The target is a peptidoglycan DD-metalloendopeptidase family protein from Bacteroidota.

Target sequence: MDLSFTQVLVDLASLGRINVLDLSIDPADYLHIDLSRSIAERISYDLSKPDECEAYITSELIRLGRNVACGGYLEERLIYRSQLFVEEGEKVRSIHLGMDFWCKAGTPVYVPVEGVLHGFKDNNDPGNYGPTIILAHSTQDITWYSLYGHLSRGSLKNLEIGQYMPAGSILGKIGTKEENGEYAPHLHFQLIQDLQGMIADYPGVCALKDLEFYQMNCPDPNLLLQI

Starting nanobody, numbered sequentially along the chain: QVQLQESGGGLVQAGGSLRLSCAASGTISGFDYVGWYRQAPGKERELVAGISSDGSTDYADSVKSRFTISRDNAKNTVYLQMNSLKPEDTAVYYCAAFKPYPGGSSYWGQGTQVTVSS

Here is the predicted structure of the unmutated complex.
Amino acid sequence: MDLSFTQVLVDLASLGRINVLDLSIDPADYLHIDLSRSIAERISYDLSKPDECEAYITSELIRLGRNVACGGYLEERLIYRSQLFVEEGEKVRSIHLGMDFWCKAGTPVYVPVEGVLHGFKDNNDPGNYGPTIILAHSTQDITWYSLYGHLSRGSLKNLEIGQYMPAGSILGKIGTKEENGEYAPHLHFQLIQDLQGMIADYPGVCALKDLEFYQMNCPDPNLLLQI
Amino acid sequence: QVQLQESGGGLVQAGGSLRLSCAASGTISGFDYVGWYRQAPGKERELVAGISSDGSTDYADSVKSRFTISRDNAKNTVYLQMNSLKPEDTAVYYCAAFKPYPGGSSYWGQGTQVTVSS
Repeated sequence: MDLSFTQVLVDLASLGRINVLDLSIDPADYLHIDLSRSIAERISYDLSKPDECEAYITSELIRLGRNVACGGYLEERLIYRSQLFVEEGEKVRSIHLGMDFWCKAGTPVYVPVEGVLHGFKDNNDPGNYGPTIILAHSTQDITWYSLYGHLSRGSLKNLEIGQYMPAGSILGKIGTKEENGEYAPHLHFQLIQDLQGMIADYPGVCALKDLEFYQMNCPDPNLLLQI
Repeated sequence: QVQLQESGGGLVQAGGSLRLSCAASGTISGFDYVGWYRQAPGKERELVAGISSDGSTDYADSVKSRFTISRDNAKNTVYLQMNSLKPEDTAVYYCAAFKPYPGGSSYWGQGTQVTVSS
């Protein structure tokens, strides 16, 4: 019997709480924040600037009494600077395929589901992921992957391809804006069914016309995390 | 584990003053942010005032110039001085502390009732 990727994720979530951040963070302390185009156009902060984005997120956390801002799955964001050709007939890749977690640089990131190290690389082009780790998982005969972007450079030290990664172990730490591709410090967490032959990278955004494929291949991380 | 205890609430006539206290079981200076929030019946909880570890303060527009937040590290306590009270300030007032912030845990007190009579 073949199970869908979505059903495997839901089944895993039913077995107990799954985390990419510290277990001590109460689920009620997560704030789902809206950084969509429509919000970006209505606020005085320039969300394309790392320091202003961090300031906006901090002000919302304080206003609502929450600790961690998260969200962004299938969110249209106004500009991805290094990945756009604004003057040509190129497609605008603006729809976010993962879930982001805004935390201070140095915040530990944990392995949510046991797996093996599939690939890692510092994707250091401006606007890209920066330090990136991809884990491979096998659940009920379904192979799938998880991607962790915007890590610290130190998170890539002493890694070996194929190394076993127990659930709950520390995977790495969130990077500074200087090492993470010029973003406010955050984790980009993405689930991927088919890496399409890639090892240490995968698209984190897509154009609207490609959404049907990418939504199927990169399902909502909150199916697993339920926060 | 940190526990927060609010005190100083009560009944006061409009125009009057109250001083709320938030005593912590741990070192209060170790929190990244300590804030006072309030909730009136049928309304959402809102930030009233907060103080960061570096001493910077935040205030809701509705309480600016009337309320003052302060911290006494020796007594491990955060205060909210509430002056020129209005009936619309009637609410349960909660103290909350965040460590580490952002991306850590929050600790909340049980709340203290403030009632401002007209």

All structures and effects here come from comparing computed models of the complex, not from measurement.

The first mutant combines Y33V and G104Y and is predicted to bind worse than the starting nanobody, which remains the current lead. Originally, Y33 in CDR1 rests against target I62, and the backbone of G104 in CDR3 hydrogen-bonds to target N67. The mutant has no reliable modelled placement, so neither change can be singled out.

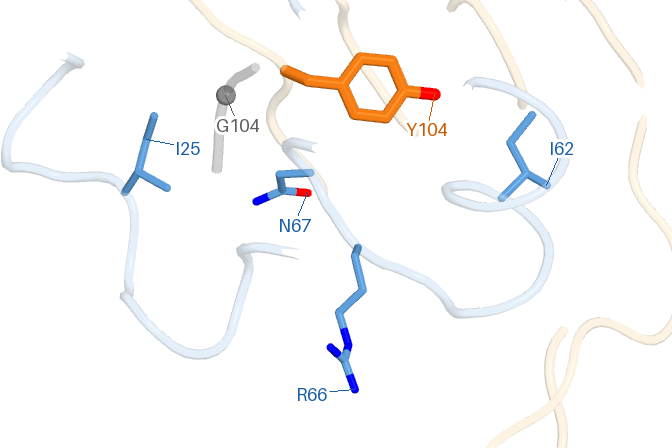
G104Y near target I25, I62, R66 and N67, with the old side chain in gray, the new one in orange and target residues in blue. Only one of the repeated predictions is pictured each time, with dashes for its possible hydrogen bonds; the text goes by what most predictions agree on, which may be fewer bonds.

P102Y, in CDR3, is predicted to improve binding greatly and gives the new lead. The proline only grazes target L61, N67 and K104, whereas the tyrosine forms a main-chain hydrogen bond with the backbone of N67. Binder Y37 and F98 also gain packing against target L64 and I62, respectively, though binder R45 approaches the like-charged target R66. Removing proline's constraint may let the loop settle more closely.

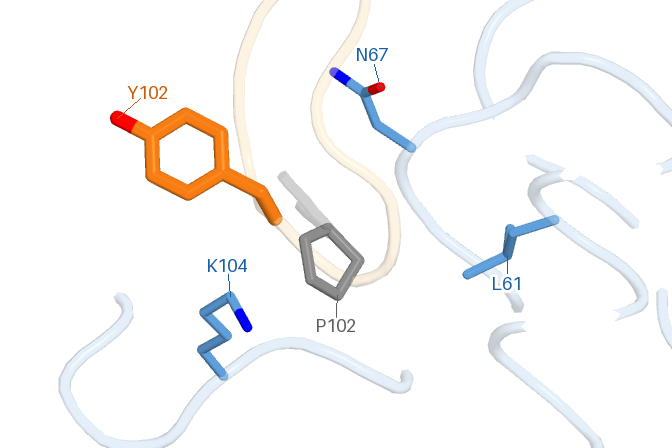
P102Y with target L61, N67 and K104.

P100I is predicted to impair binding severely. Isoleucine keeps the proline's contact with target I62 and adds T58. However, neighboring binder Y101 exchanges its packing and hydrogen bond at target P185 for contacts with E54 and T58. This proline may therefore help to aim the tyrosine.

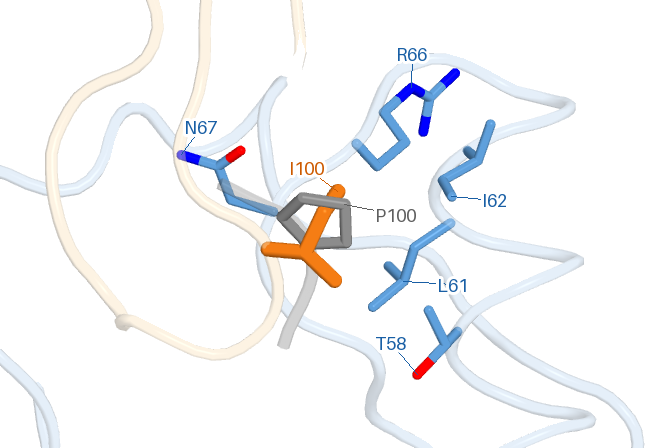
P100I beside target T58, L61 and I62.

With P100L and Y101F together, predicted binding is greatly reduced. In the current lead, Y101 nestles among target E54, I57, L61, W102, C103, K104 and P185. Its backbone pairs with those of target N67 and K104, and its hydroxyl bonds to the backbone of P185. The mutant cannot be placed with confidence, leaving each change's share unknown.

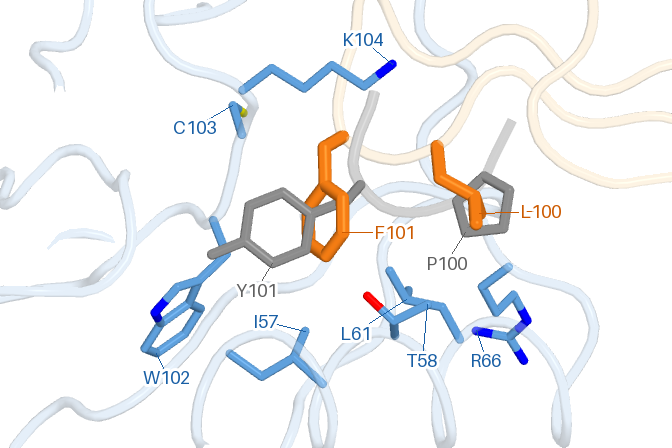
P100L and Y101F among target I57, T58, L61, W102 and K104.

The mutant carrying Y101R and Y102R is predicted to bind far worse. Binder R102 lies against target K104, but R101 makes only glancing contacts where tyrosine packed extensively. The nanobody shifts and loses contacts with target I62, L64 and N67. A flexible, charged side chain may suit the pocket around position 101 poorly, although that change is not tested alone.

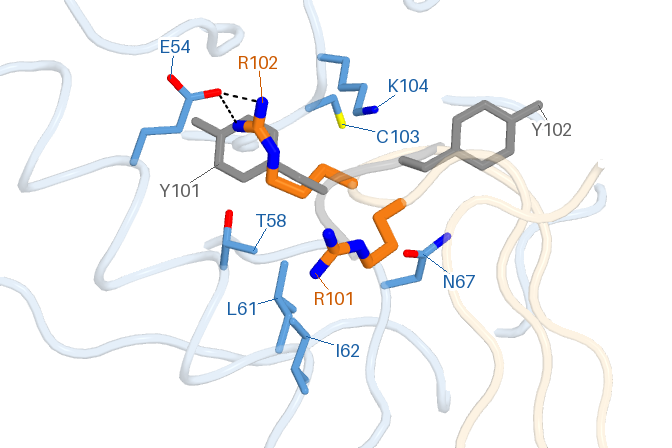
Y101R and Y102R with target E54, T58, N67 and K104.

Pairing F98H with G103W is predicted to be very harmful. The tryptophan reaches target D22, I25 and T107, but histidine gives up the phenylalanine's packing against target I62 and G65, and binder Y37 leaves target L64. Either the more polar residue at 98 or the bulk at 103 could be responsible.

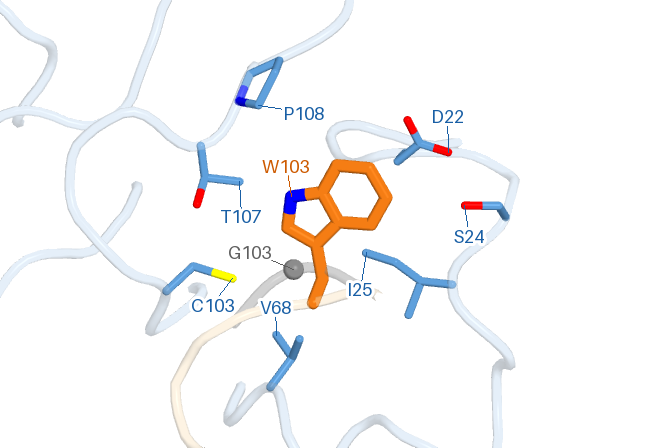
G103W near target D22, I25 and T107.

P100L with S106K is predicted to impair binding greatly. These changes remove the proline that touches target I62 and the serine that hydrogen-bonds to target D29. Lysine might seem a natural partner for aspartate, but no dependable binding arrangement emerges to support that pairing.

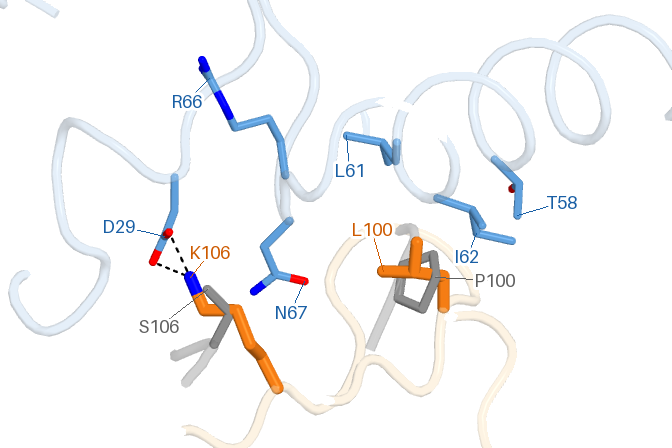
P100L and S106K with target D29, L61, I62 and N67.

V34L with F98L is predicted to improve binding, and both changes enter the current lead. Position 34 in CDR1 has no consistent target contact before or after. Binder L98 still meets target G65 but no longer reaches I62, and binder Y37 loses target L64. The contacts do not explain the gain.

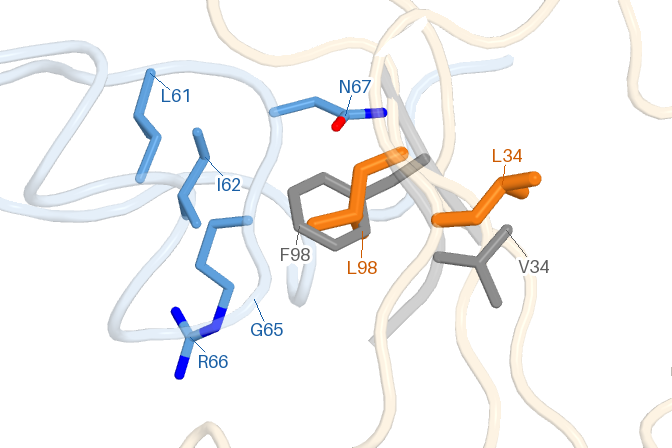
V34L and F98L shown with target I62, G65 and R66.

Y101F alone is predicted to bind worse. Phenylalanine preserves the backbone bonds to target N67 and K104 and much of the ring packing. Lacking a hydroxyl, it loses the hydrogen bond to target P185, along with packing against P185 and L61. The hydroxyl thus appears useful in this lead.

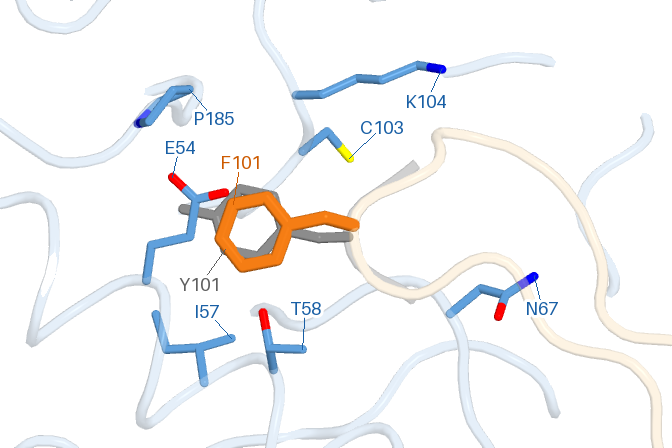
Y101F among target E54, I57, K104 and P185.

With Y101G, predicted binding is sharply reduced. The backbone bonds to target N67 and K104 survive, but all the side-chain packing disappears, as does the bond to target P185. Comparison with the milder phenylalanine result suggests that the ring itself contributes substantially.

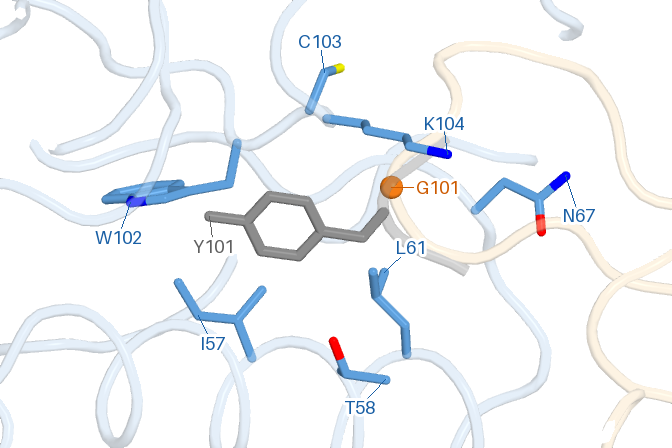
Y101G among target I57, L61, W102 and K104.

The combination of L98T and S106R is predicted to be very harmful. In the current lead, L98 touches target G65, while S106 bonds to target D29 through both backbone and side chain. The mutant's position on the target is uncertain, so the loss cannot be traced to either site.

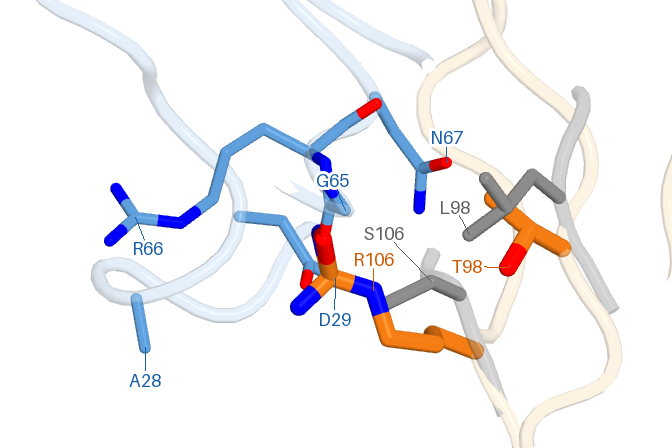
L98T and S106R with target D29, G65 and N67.

Y102V with G103D is predicted to bind better and becomes the current lead. By this stage binder Y102 only brushes the target, whereas valine packs against target K104. Aspartate turns the glycine's faint contacts with target I25 and T107 into packing, despite lying near the negatively charged target D22. The closer fit may outweigh that repulsion, but the credit belongs to the pair.

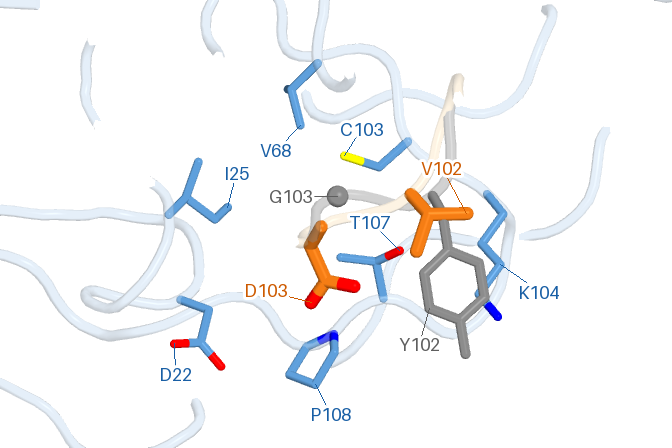
Y102V and G103D with target D22, I25, K104 and T107.

Y33M and Y101D together are predicted to impair binding severely. No trustworthy docking remains to inspect. The changes remove the ring that lies against target I62 and the ring beside target I57, W102 and P185, where a small, charged aspartate is probably a poor substitute.

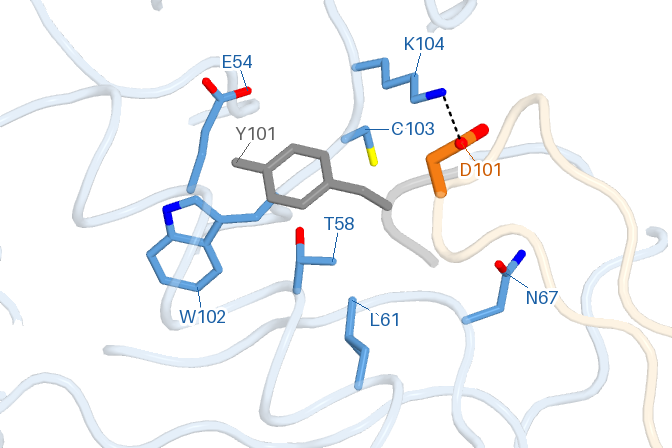
Y101D among target E54, L61, W102 and K104.

With Y101F and S106A, predicted binding is essentially unchanged, and the current lead stays. Hydrogen bonds to target P185 and D29 vanish, and binder L47 and P100 lose packing. Meanwhile, F101 adds target T58 and L61, binder L98 and D103 reach target I62 and D22, and binder S105 bonds to the backbone of target D26. These gains may offset the losses, which suggests that neither hydroxyl is indispensable.

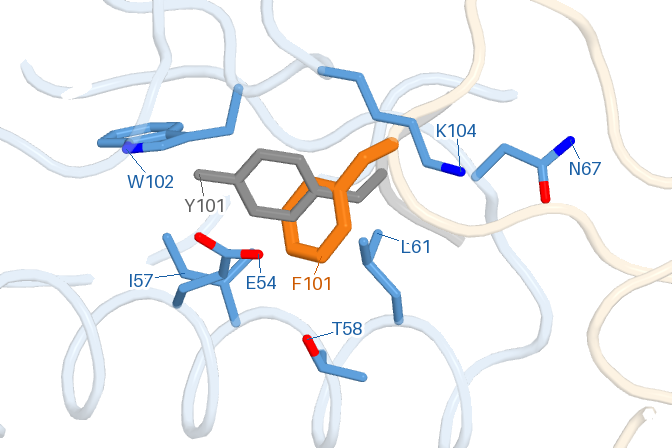
Y101F with target E54, I57, T58 and L61.

The mutant with Y33P and Y101F is predicted to bind far worse, and it finds no convincing placement. Proline removes the ring that meets target I62 and may distort CDR1. The milder results of Y101F alone or with S106A cast suspicion on Y33P, without isolating it.

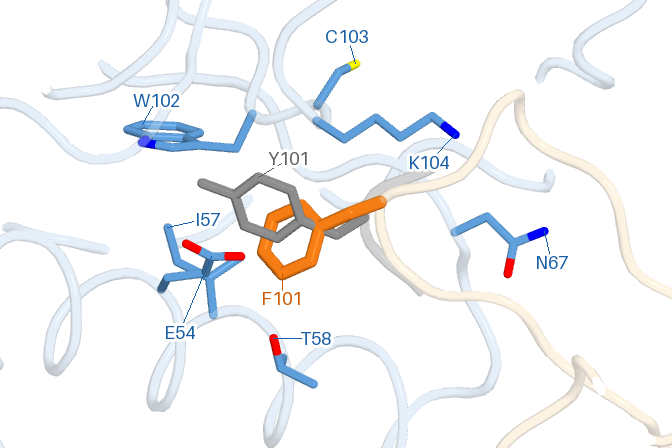
Y101F beside target I57, N67, W102 and K104.

Y33L on its own is predicted to be very harmful. Leucine still touches target I62, and binder L47 even gains a backbone hydrogen bond with target R63. The contacts leave the loss unexplained, but a hydrophobic side chain at 33 is apparently not enough.

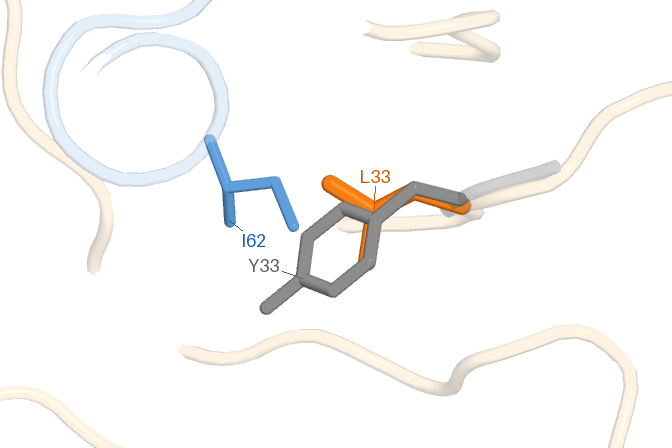
Y33L beside target I62.

P100H with G104T is predicted to impair binding greatly. In the current lead, P100 sits against target L61 and I62, and the G104 backbone bonds to target N67. Proline and glycine both have unusual backbone preferences, so replacing them may reshape the loop, though the modelled complex is too uncertain to show this.

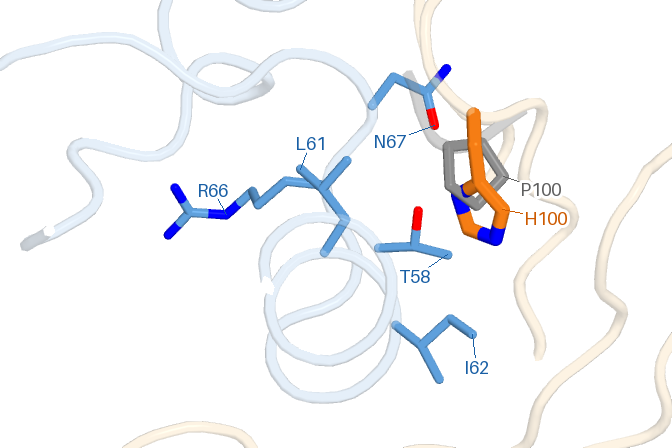
P100H near target T58, L61, I62 and N67.

The best design overall carries V34L, F98L, P102V (by way of tyrosine) and G103D. It has a confidently modelled interface and is predicted to bind far better than the starting nanobody.

Its sequence is: QVQLQESGGGLVQAGGSLRLSCAASGTISGFDYLGWYRQAPGKERELVAGISSDGSTDYADSVKSRFTISRDNAKNTVYLQMNSLKPEDTAVYYCAALKPYVDGSSYWGQGTQVTVSS

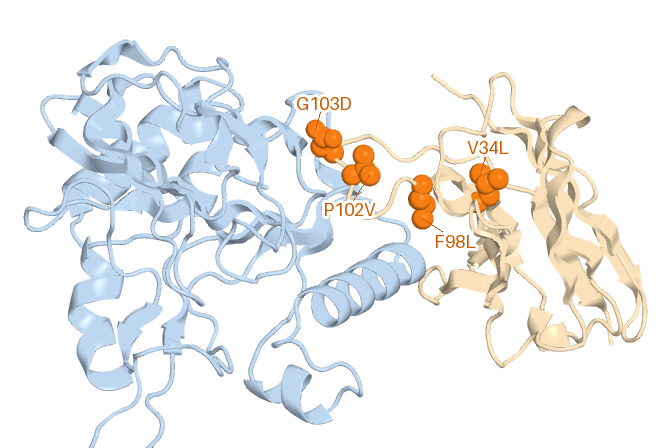
The final complex, with the target in pale blue, the binder in pale orange and side chains that differ from the start as orange spheres.

Against this target, the predictions favor a CDR3 whose backbone hydrogen-bonds to target N67, here through binder K99, Y101, G104 and S105. They favor an aromatic anchor at binder position 101, preferably tyrosine, set among target E54, I57, W102, C103, K104 and P185. Binder P100 and Y33 are best retained against the target helix bearing I62. Framework residues Y37, L47 and W108, none of them varied, cover target I62, R63 and G65.

Around this core, the favored binder has leucine at 98 against target G65, accompanied by L34. It also has valine at 102 against target K104, accompanied by D103 against target I25 and T107. Each pair is supported only as a pair. Binder position 106 appears to suit a small residue: serine bonds to target D29, and alanine is tolerated alongside Y101F.

The predictions argue against proline at binder position 102, replacing P100 or Y33, and removing the ring at 101. Polar residues at 98, larger residues at 104 and long basic side chains at 106 also warrant caution, although the evidence against them comes only from double mutants.